# Changing a minibinder against a Nocardia ADF-H domain-containing protein

This site on the ADF-H domain-containing protein from Nocardia posed a mixed chemical problem. Its helices, strands and loops placed hydrophobic side chains beside arginines and exposed backbone, so a binder had to cover greasy surface while accommodating polar neighbours. Nothing was measured in an assay: all structures and effects on binding were computed.

Target sequence: MHLSLDSAHGELDDFLADRVPNRYVRLRLRDEHTISPMDDGVAASFDDLLDDLPEAEACWVLVHFGYADSDGDRIIEPVILSWAPPAMRGSAGAQLVLGARDIALRLTEPVPQILLTRRMSHQDVAQFLRSRH

Starting binder: MIEALKEIYREWKAVEGEQSDEARQMVRTALQRVKNAKTEAEQTENAGDAIFVIGIHLVEYRMSN

A model of the two together, with the target as the first chain:
Amino acid sequence: MHLSLDSAHGELDDFLADRVPNRYVRLRLRDEHTISPMDDGVAASFDDLLDDLPEAEACWVLVHFGYADSDGDRIIEPVILSWAPPAMRGSAGAQLVLGARDIALRLTEPVPQILLTRRMSHQDVAQFLRSRH
Amino acid sequence: MIEALKEIYREWKAVEGEQSDEARQMVRTALQRVKNAKTEAEQTENAGDAIFVIGIHLVEYRMSN
């Protein structure tokens, strides 16, 4: 099963071209076949970006995540965050998982995927990304 | 839905041996519910649940390794 990104290509291209910390694009299921943009911008902080996650609606957030790696060097890297609100089930859960994979394939570089089943802090995400080194 | 499940299950099998007993049991349980479904609608719903369960553990595997 593949979800259409036809309505999001411009936003995805703009996102990859604008490598500024906390630059983001939020995407949602428009219908059972289509992923479309909700909004985009530059958040004041990563934690503010996550505070705005819908309580009852799944979505994806692409964000340029800024952190210090284990050597203390500053890194900005794009990540795909998949938000699974509580009680997610069935086709919606599948579409969240499969849609993240379709988004990753559309991007012209490898981008880490993080599945959020609860709100995570900037430190939590940074620790996860550091653990990959 | 069933075809999508088969595709992600193939990925699961590749890393299944490195997963916890709990993760393997959760996936087995989800797959059994697909097999036990009595209607096409139930089968589709249960296949979606199985995809989600597998997806969680594939992401957590990558985050842990």
């Amino acid at each position: 099963m593949h979800l259409s990104l036809d309505s999001a290509h411009g936003e995805l291209d703009d996102f990859l071209a604008d490598r500024v910390p906390n630059r983001y694009v939020r995407l949602r299921l428009r219908d059972e076949h289509t992923i479309s943009p909700m909004d985009d911008g530059v958040a004041a902080s990563f934690d503010d970006l996550l505070d705005d996650l819908p309580e009852a609606e799944a979505c994806w957030v692409l964000v340029h995540f800024g952190y210090a790696d284990s050597d203390g060097d500053r890194i900005i890297e794009p990540v795909i965050l998949s938000w699974a609100p509580p009680a997610m089930r069935g086709s919606a859960g599948a579409q969240l998982v499969l849609g993240a994979r379709d988004i990753a394939l559309r991007l012209t570089e490898p981008v880490p995927q993080i599945l959020l089943t609860r709100r995570m802090s900037h430190q939590d995400v940074a620790q996860f990304l550091r653990s990959r080194h | 839905m069933i075809e999508a499940l088969k595709e992600i299950y193939r990925e699961w099998k590749a890393v299944e041996g490195e997963q916890s007993d709990e993760a393997r049991q959760m996936v087995r349980t989800a797959l059994q519910r697909v097999k036990n479904a009595k209607t096409e609608a139930e089968q589709t719903e249960n296949a979606g649940d199985a995809i989600f369960v597998i997806g969680i553990h594939l992401v957590e595997y990558r985050m842990s390794n």

The 65-residue binder began by engaging mainly through helix 3. Its Ile51, Phe52 and Ile56 lay against target residues including Met88, Val97 and Leu115, while Glu11 on helix 1 paired with target Arg101. Each design was made from the running best, and its changes were carried forward only where stated.

## Design 1: Met63Arg

Met63Arg left predicted binding about the same. Near the end of helix 3, the methionine had rested on target Phe128 and Arg132, whereas arginine found no lasting partner. Binder Asp49 gained contact with target Arg89. The methionine's packing seemed dispensable in this pose, and the starting binder remained the running best.

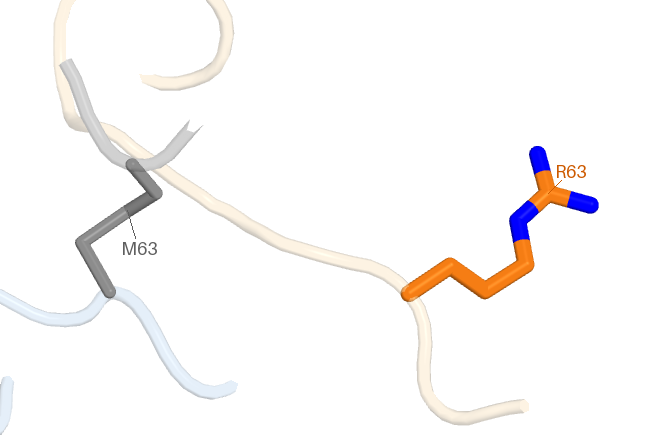
Met63Arg, with the old side chain in gray overlaid on the new pose and the new one in orange; target residues, blue in other close-ups, were too distant to draw. Throughout, dashed lines are the polar contacts of just the one model drawn; only those that persist from model to model count as bonds in the text.

## Design 2: Ala4Asp, Gly55Ser and Tyr61Leu

Together, Ala4Asp, Gly55Ser and Tyr61Leu were predicted to boost binding greatly. Asp4 on helix 1 settled against target Leu98, and Ser55 on helix 3 against target Val97, where their smaller predecessors had only grazed. Position 61 had no steady contact in either form.

The pose shifted, and binder Glu45 gained hydrogen bonds to target Ser91, while some hydrophobic contacts disappeared. Closer packing may have helped, though this design alone could not apportion credit. All three changes entered the running best.

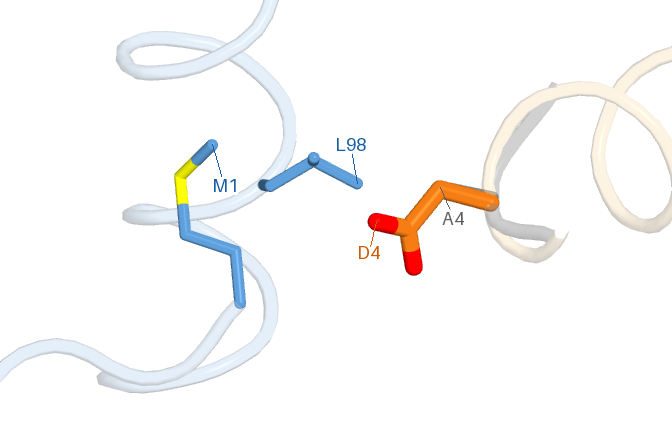
Ala4Asp beside target Met1 and Leu98, with the old binder overlaid on the new pose.

## Design 3: Val59Gln

Val59Gln performed about as well as the running best in silico. On helix 3, valine had touched target Leu115 and Phe128. Glutamine lay along target Ile114 and Leu115 and hydrogen-bonded to the Leu115 backbone. Binder Arg62, however, lost its hydrogen bond to the target Phe128 backbone. Gains and losses may have cancelled, and the change was not kept here.

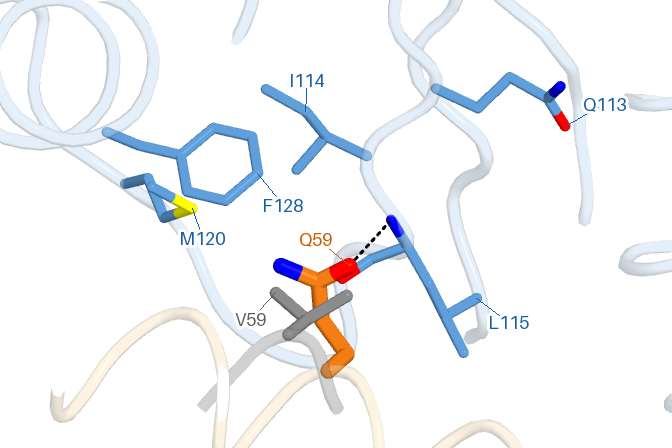
Val59Gln among target Gln113, Ile114, Leu115, Met120 and Phe128.

## Design 4: Asn65Asp

Asn65Asp gave a poorer predicted binder. The C-terminal asparagine had only brushed target Gln127, and aspartate held no steady contact. Nearby, binder Glu60 lost its salt bridge to target Arg118, and binder Met63 left target Asp124. The added negative charge may have unsettled this end of the interface.

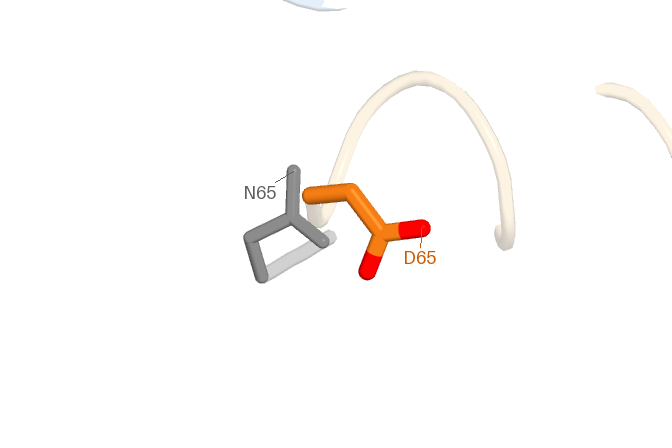
Asn65Asp, with the old binder overlaid on the new pose and no target residue near enough to draw.

## Design 5: Phe52Leu

Phe52Leu was predicted to diminish binding sharply. From helix 3, the ring had nestled among target Ala84, Met88, Arg89, Gly93 and Leu115. Leucine reached only Met88 and Gly93, and binder Glu45 and Asp49 lost their packing against target Gly90. Hydrophobicity alone appeared insufficient for a pocket that accommodated a broad, flat ring.

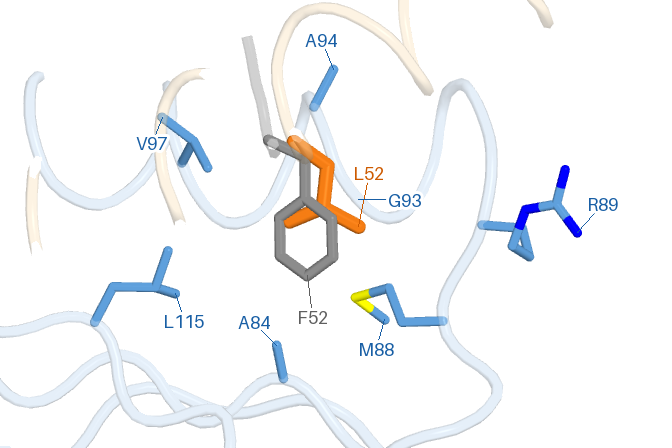
Phe52Leu with surrounding target residues, including Ala84, Met88, Gly93 and Leu115.

## Design 6: Asp4Ala

The reversion Asp4Ala underperformed by a wide margin in silico. Aspartate had leaned on target Leu98, which alanine scarcely reached. Distant contacts went too, including the salt bridge from binder Glu60 to target Arg118. This isolated Asp4 as important to the running best, perhaps for positioning the binder, although its modest contact with a leucine did not explain so large an effect.

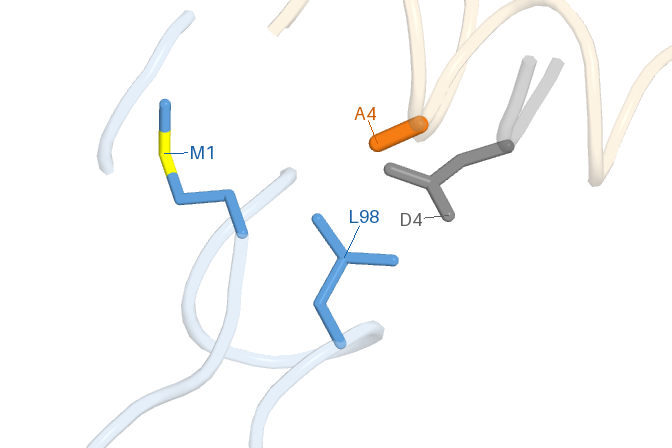
Asp4Ala next to target Met1 and Leu98.

## Design 7: Gly48Asp

With Gly48Asp, the design became a far poorer predicted binder. This helix 3 glycine had sat just within reach of target Gly90, Ser91 and Ala94, and the variant could not be placed reliably on the target. Such a close approach probably left no room for a charged side chain and its surrounding water.

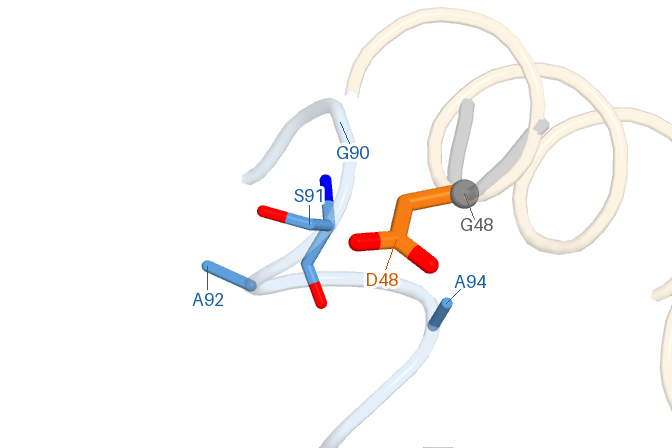
Gly48Asp overlaid on the earlier pose, near target Gly90, Ser91, Ala92 and Ala94.

## Design 8: Asp4Ala, Ser55Gly and Glu60Ala

Combining Asp4Ala, Ser55Gly and Glu60Ala was predicted to diminish binding. The shortened residues at 4 and 55 only skimmed target Leu98 and Val97, and Ala60 could not pair with target Arg118. The pose shifted, giving binder Asp49 a salt bridge to target Arg89. The setback was smaller than with Asp4Ala alone, suggesting that the new pose partly compensated and that the effects were not additive.

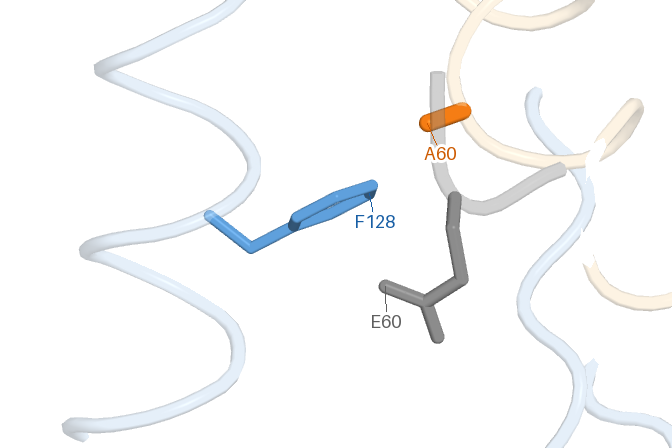
Glu60Ala near target Phe128, with the old binder overlaid on the new pose.

## Design 9: Glu60Lys

Glu60Lys heavily underperformed the running best in silico. The helix 3 glutamate had formed a salt bridge with target Arg118, but lysine had no steady partner. The binder moved, and its Arg62 came away from target Phe128. Replacing attraction with repulsion near the arginine was a plausible cause.

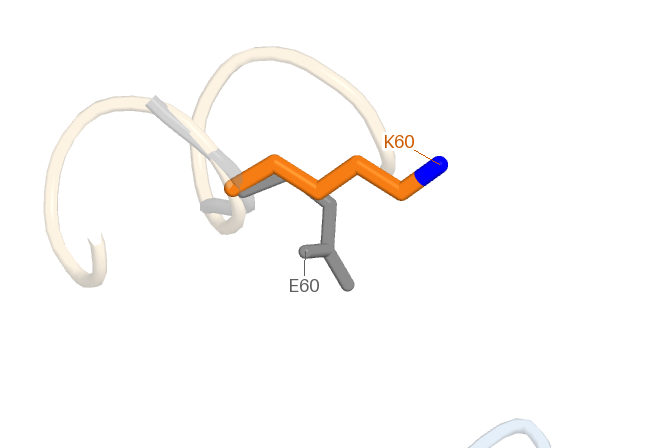
Glu60Lys, with the old binder overlaid on the new pose and no target residue within drawing range.

## Design 10: Phe52Lys

Phe52Lys made a much poorer predicted binder. The ring had filled the pocket around target Met88 and Leu115, and with lysine no trustworthy pose emerged. Burying a charge there would probably be costly and, as with leucine, the aromatic shape was missing.

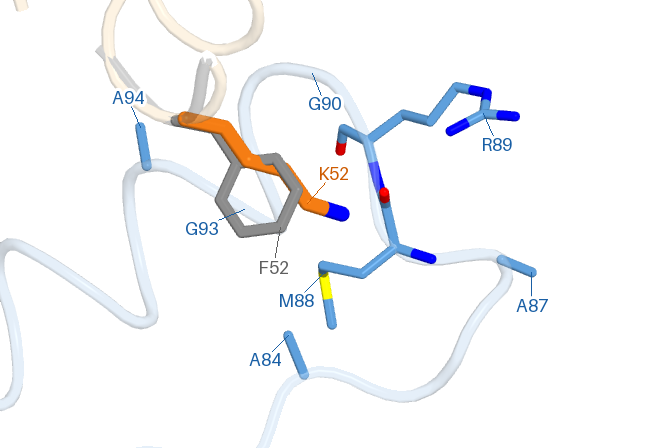
Phe52Lys overlaid on the earlier pose, with target residues including Ala84, Met88, Arg89 and Gly93.

## Design 11: Phe52Lys and Arg62Leu

Pairing Phe52Lys with Arg62Leu was predicted to diminish binding severely. Besides the pocket-filling ring, this removed a helix 3 arginine that had hydrogen-bonded to target Phe128 and Ser131. The variant's placement was too uncertain to assign contacts. Because Phe52Lys alone had done similar damage, little could be learned about Leu62.

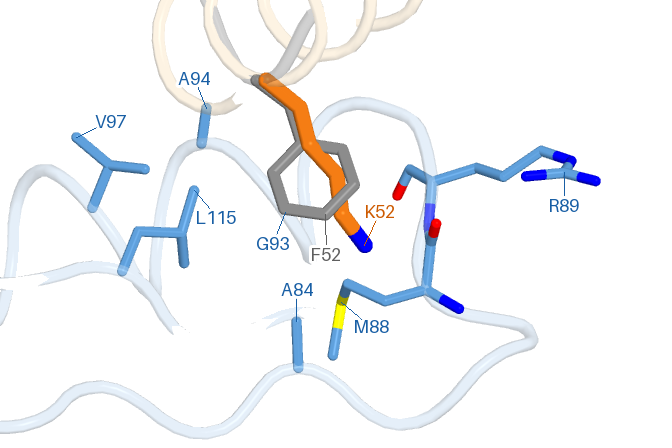
Phe52Lys overlaid on the earlier pose, among target residues including Met88, Val97 and Leu115.

## Design 12: Glu7Arg, Ile8Leu and Glu60Asp

The design carrying Glu7Arg, Ile8Leu and Glu60Asp greatly underperformed in silico. Positions 7 and 8 on helix 1 made only glancing contact before and after. Asp60 kept the negative charge but lost the salt bridge to target Arg118, perhaps because it was shorter. The pose also shifted, taking binder Ile51 from target Val97 to Leu98. No single change could be blamed.

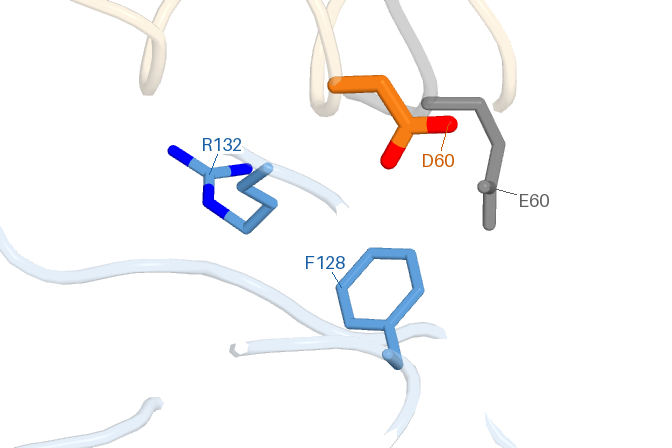
Glu60Asp near target Phe128 and Arg132, with the old binder overlaid on the new pose.

## Design 13: Met63Asp

Met63Asp yielded a far poorer predicted binder. In the running best, methionine lay across target Met120, Asp124 and Phe128. Aspartate held none of these, and the pose moved. A short acid probably suited neither the hydrophobic surface nor nearby Asp124. Arginine had been tolerated here in the starting pose, so either charge or context could account for the difference.

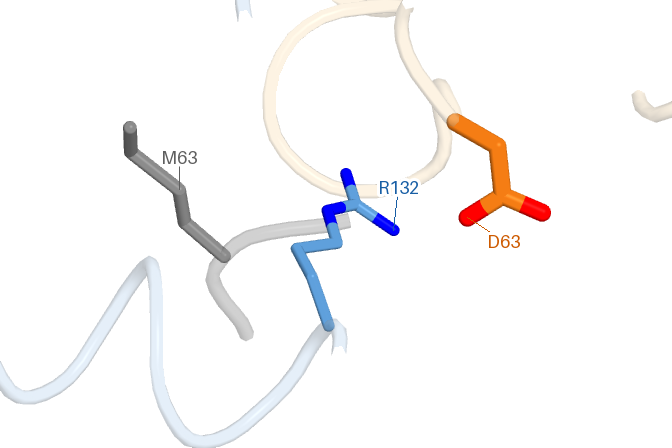
Met63Asp near target Arg132, with the old binder overlaid on the new pose.

## Design 14: Val53Leu and Val59Gln

Val53Leu with Val59Gln outperformed the running best in silico, and both changes were kept. Gln59 again traded contact with target Phe128 for Ile114 and a hydrogen bond to the Leu115 backbone. Binder Asp49 gained a salt bridge to target Arg89, although binder Arg33 also approached that like charge, and binder Glu60 lost its bridge to target Arg118.

Since Val59Gln alone had been neutral, Leu53 appeared to make the difference, by itself or together with Gln59. This helix 3 position had no steady target contact before or after, so its effect was presumably indirect.

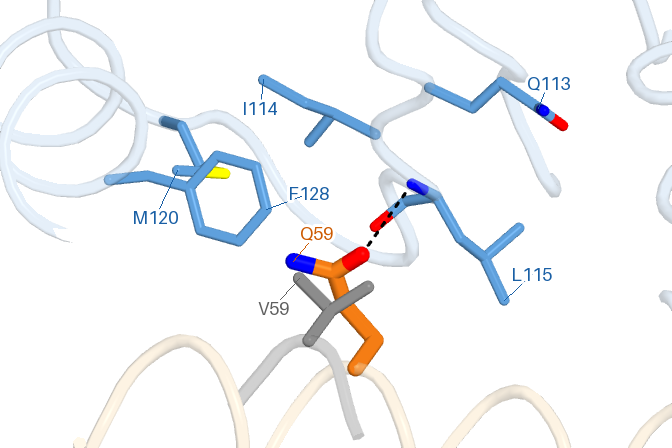
Val59Gln with target Gln113, Ile114, Leu115, Met120 and Phe128.

## Design 15: Glu45Tyr, Ile56Lys and Arg62Asn

Glu45Tyr, Ile56Lys and Arg62Asn, all on helix 3, were together predicted to diminish binding. Tyr45 still touched target Gly90 but lacked glutamate's hydrogen bonds to the Ser91 backbone and side chain. Lys56 preserved contact with target Thr117, while the shorter Asn62 hardly reached target Phe128. Lost hydrogen bonding and looser packing could both have contributed.

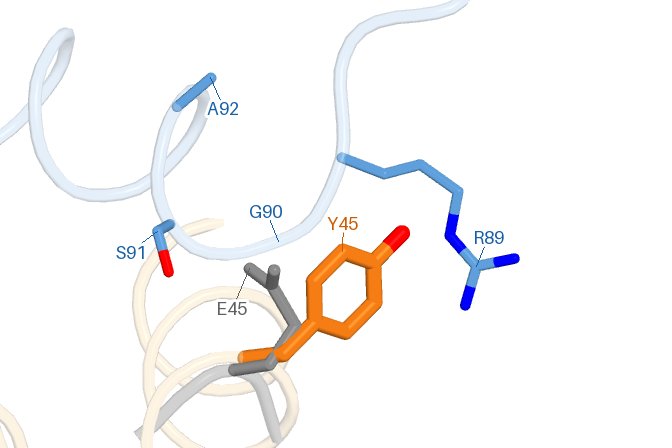
Glu45Tyr beside target Arg89, Gly90, Ser91 and Ala92.

## Design 16: Met1Val, Ile8Thr and Asn65Tyr

Met1Val, Ile8Thr and Asn65Tyr produced a much poorer predicted binder. The binder's N-terminal methionine had covered target Ser91 and Ala94, whereas valine met the target's own Met1. Thr8 stayed at the fringe near target Arg101, and Tyr65 lost a faint contact with target Ser131. Lost methionine packing or a less stable helix 1 might have been responsible, but the changes were not separated.

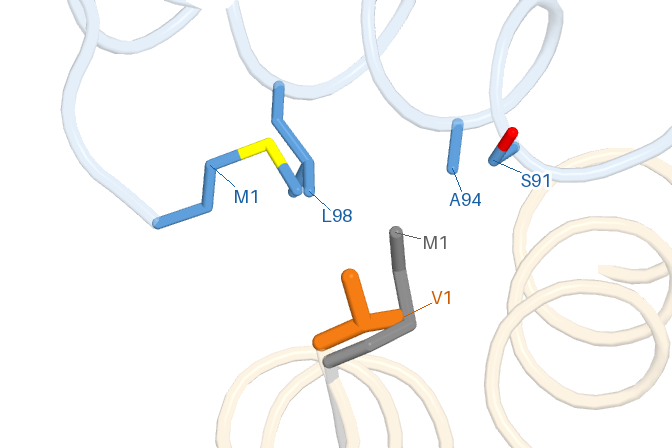
Binder Met1Val with target Met1, Ser91, Ala94 and Leu98.

## Design 17: Arg62Glu

Arg62Glu was predicted to boost binding and joined the running best. The arginine had already lost its hydrogen bond to target Phe128 in design 14 and simply rested against that residue. Glutamate preserved the packing and added a salt bridge to target Arg132. This charge match probably outweighed the packing lost elsewhere, at target Arg89 and Gly90.

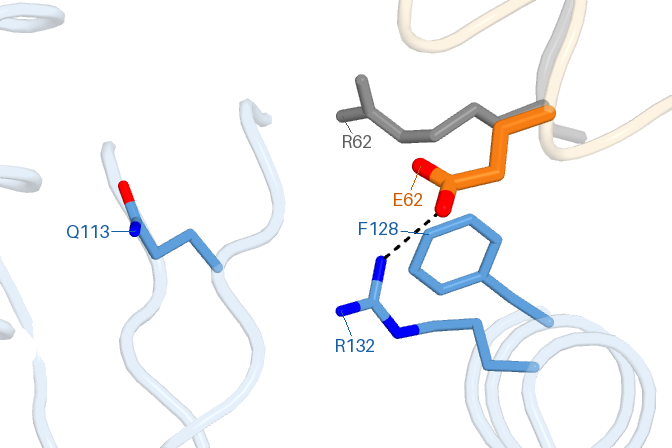
Arg62Glu beside target Gln113, Phe128 and Arg132.

## Design 18: Glu11Arg, Ile56Ala and Glu62Ser

With Glu11Arg, Ile56Ala and Glu62Ser, the binder underperformed dramatically in silico. Arg11 lost the salt bridge to target Arg101, Ala56 no longer reached target Thr117, and Ser62 gave up the bridge to target Arg132 and most contact with Phe128. Binder Glu60 regained its pairing with target Arg118, which evidently did not compensate. The share of each change remained unknown.

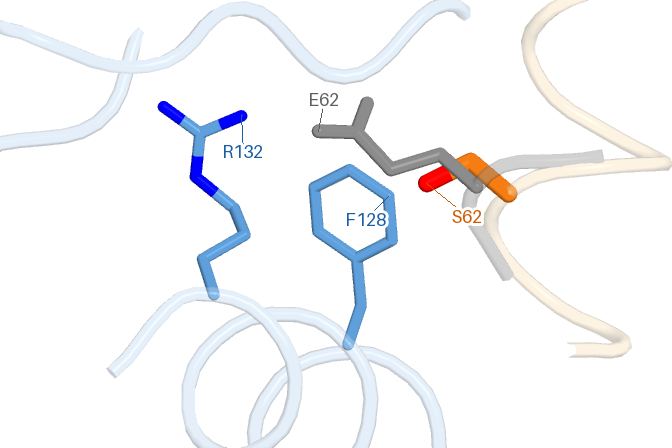
Glu62Ser near target Phe128 and Arg132.

## The final design

Design 17 was the best overall and a far better predicted binder than the start, with a confidently modelled interface. It carried Ala4Asp, Val53Leu, Gly55Ser, Val59Gln, Tyr61Leu and Arg62Glu.

Final sequence: MIEDLKEIYREWKAVEGEQSDEARQMVRTALQRVKNAKTEAEQTENAGDAIFLISIHLQELEMSN

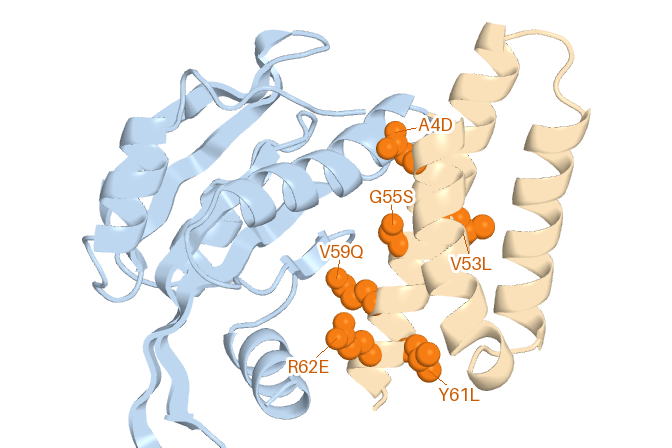
The whole final complex, with the target in pale blue, the binder in pale orange and side chains that differ from the start as orange spheres.

## What this target wants from a binder

The predictions favored a helix anchored by an aromatic Phe52 in the target's Ala84, Met88, Gly93 and Leu115 pocket, with tiny Gly48 allowing a close approach. Binder Ile51, Ser55, Ile56 and Met63 extended the packing, and the binder's Met1 and Asp4 added a second patch. Asp4 was strongly preferred to alanine, and Leu53 helped when accompanied by Gln59, whose amide could bond to the target strand.

Around that core, the favored design placed acids opposite target arginines: Glu11 with Arg101, Asp49 with Arg89 and Glu62 with Arg132, though only the last was tested by a single change. Binder Glu45 supplied hydrogen bonds to target Ser91. Glutamate also remained the preferred residue at 60, even though its salt bridge was absent from the final pose.

The predictions disfavored leucine or lysine at binder position 52, aspartate at 48, 63 or 65, and lysine at 60. They favored keeping charge out of the close-packed centre and adding an acid where a positive partner lay within reach.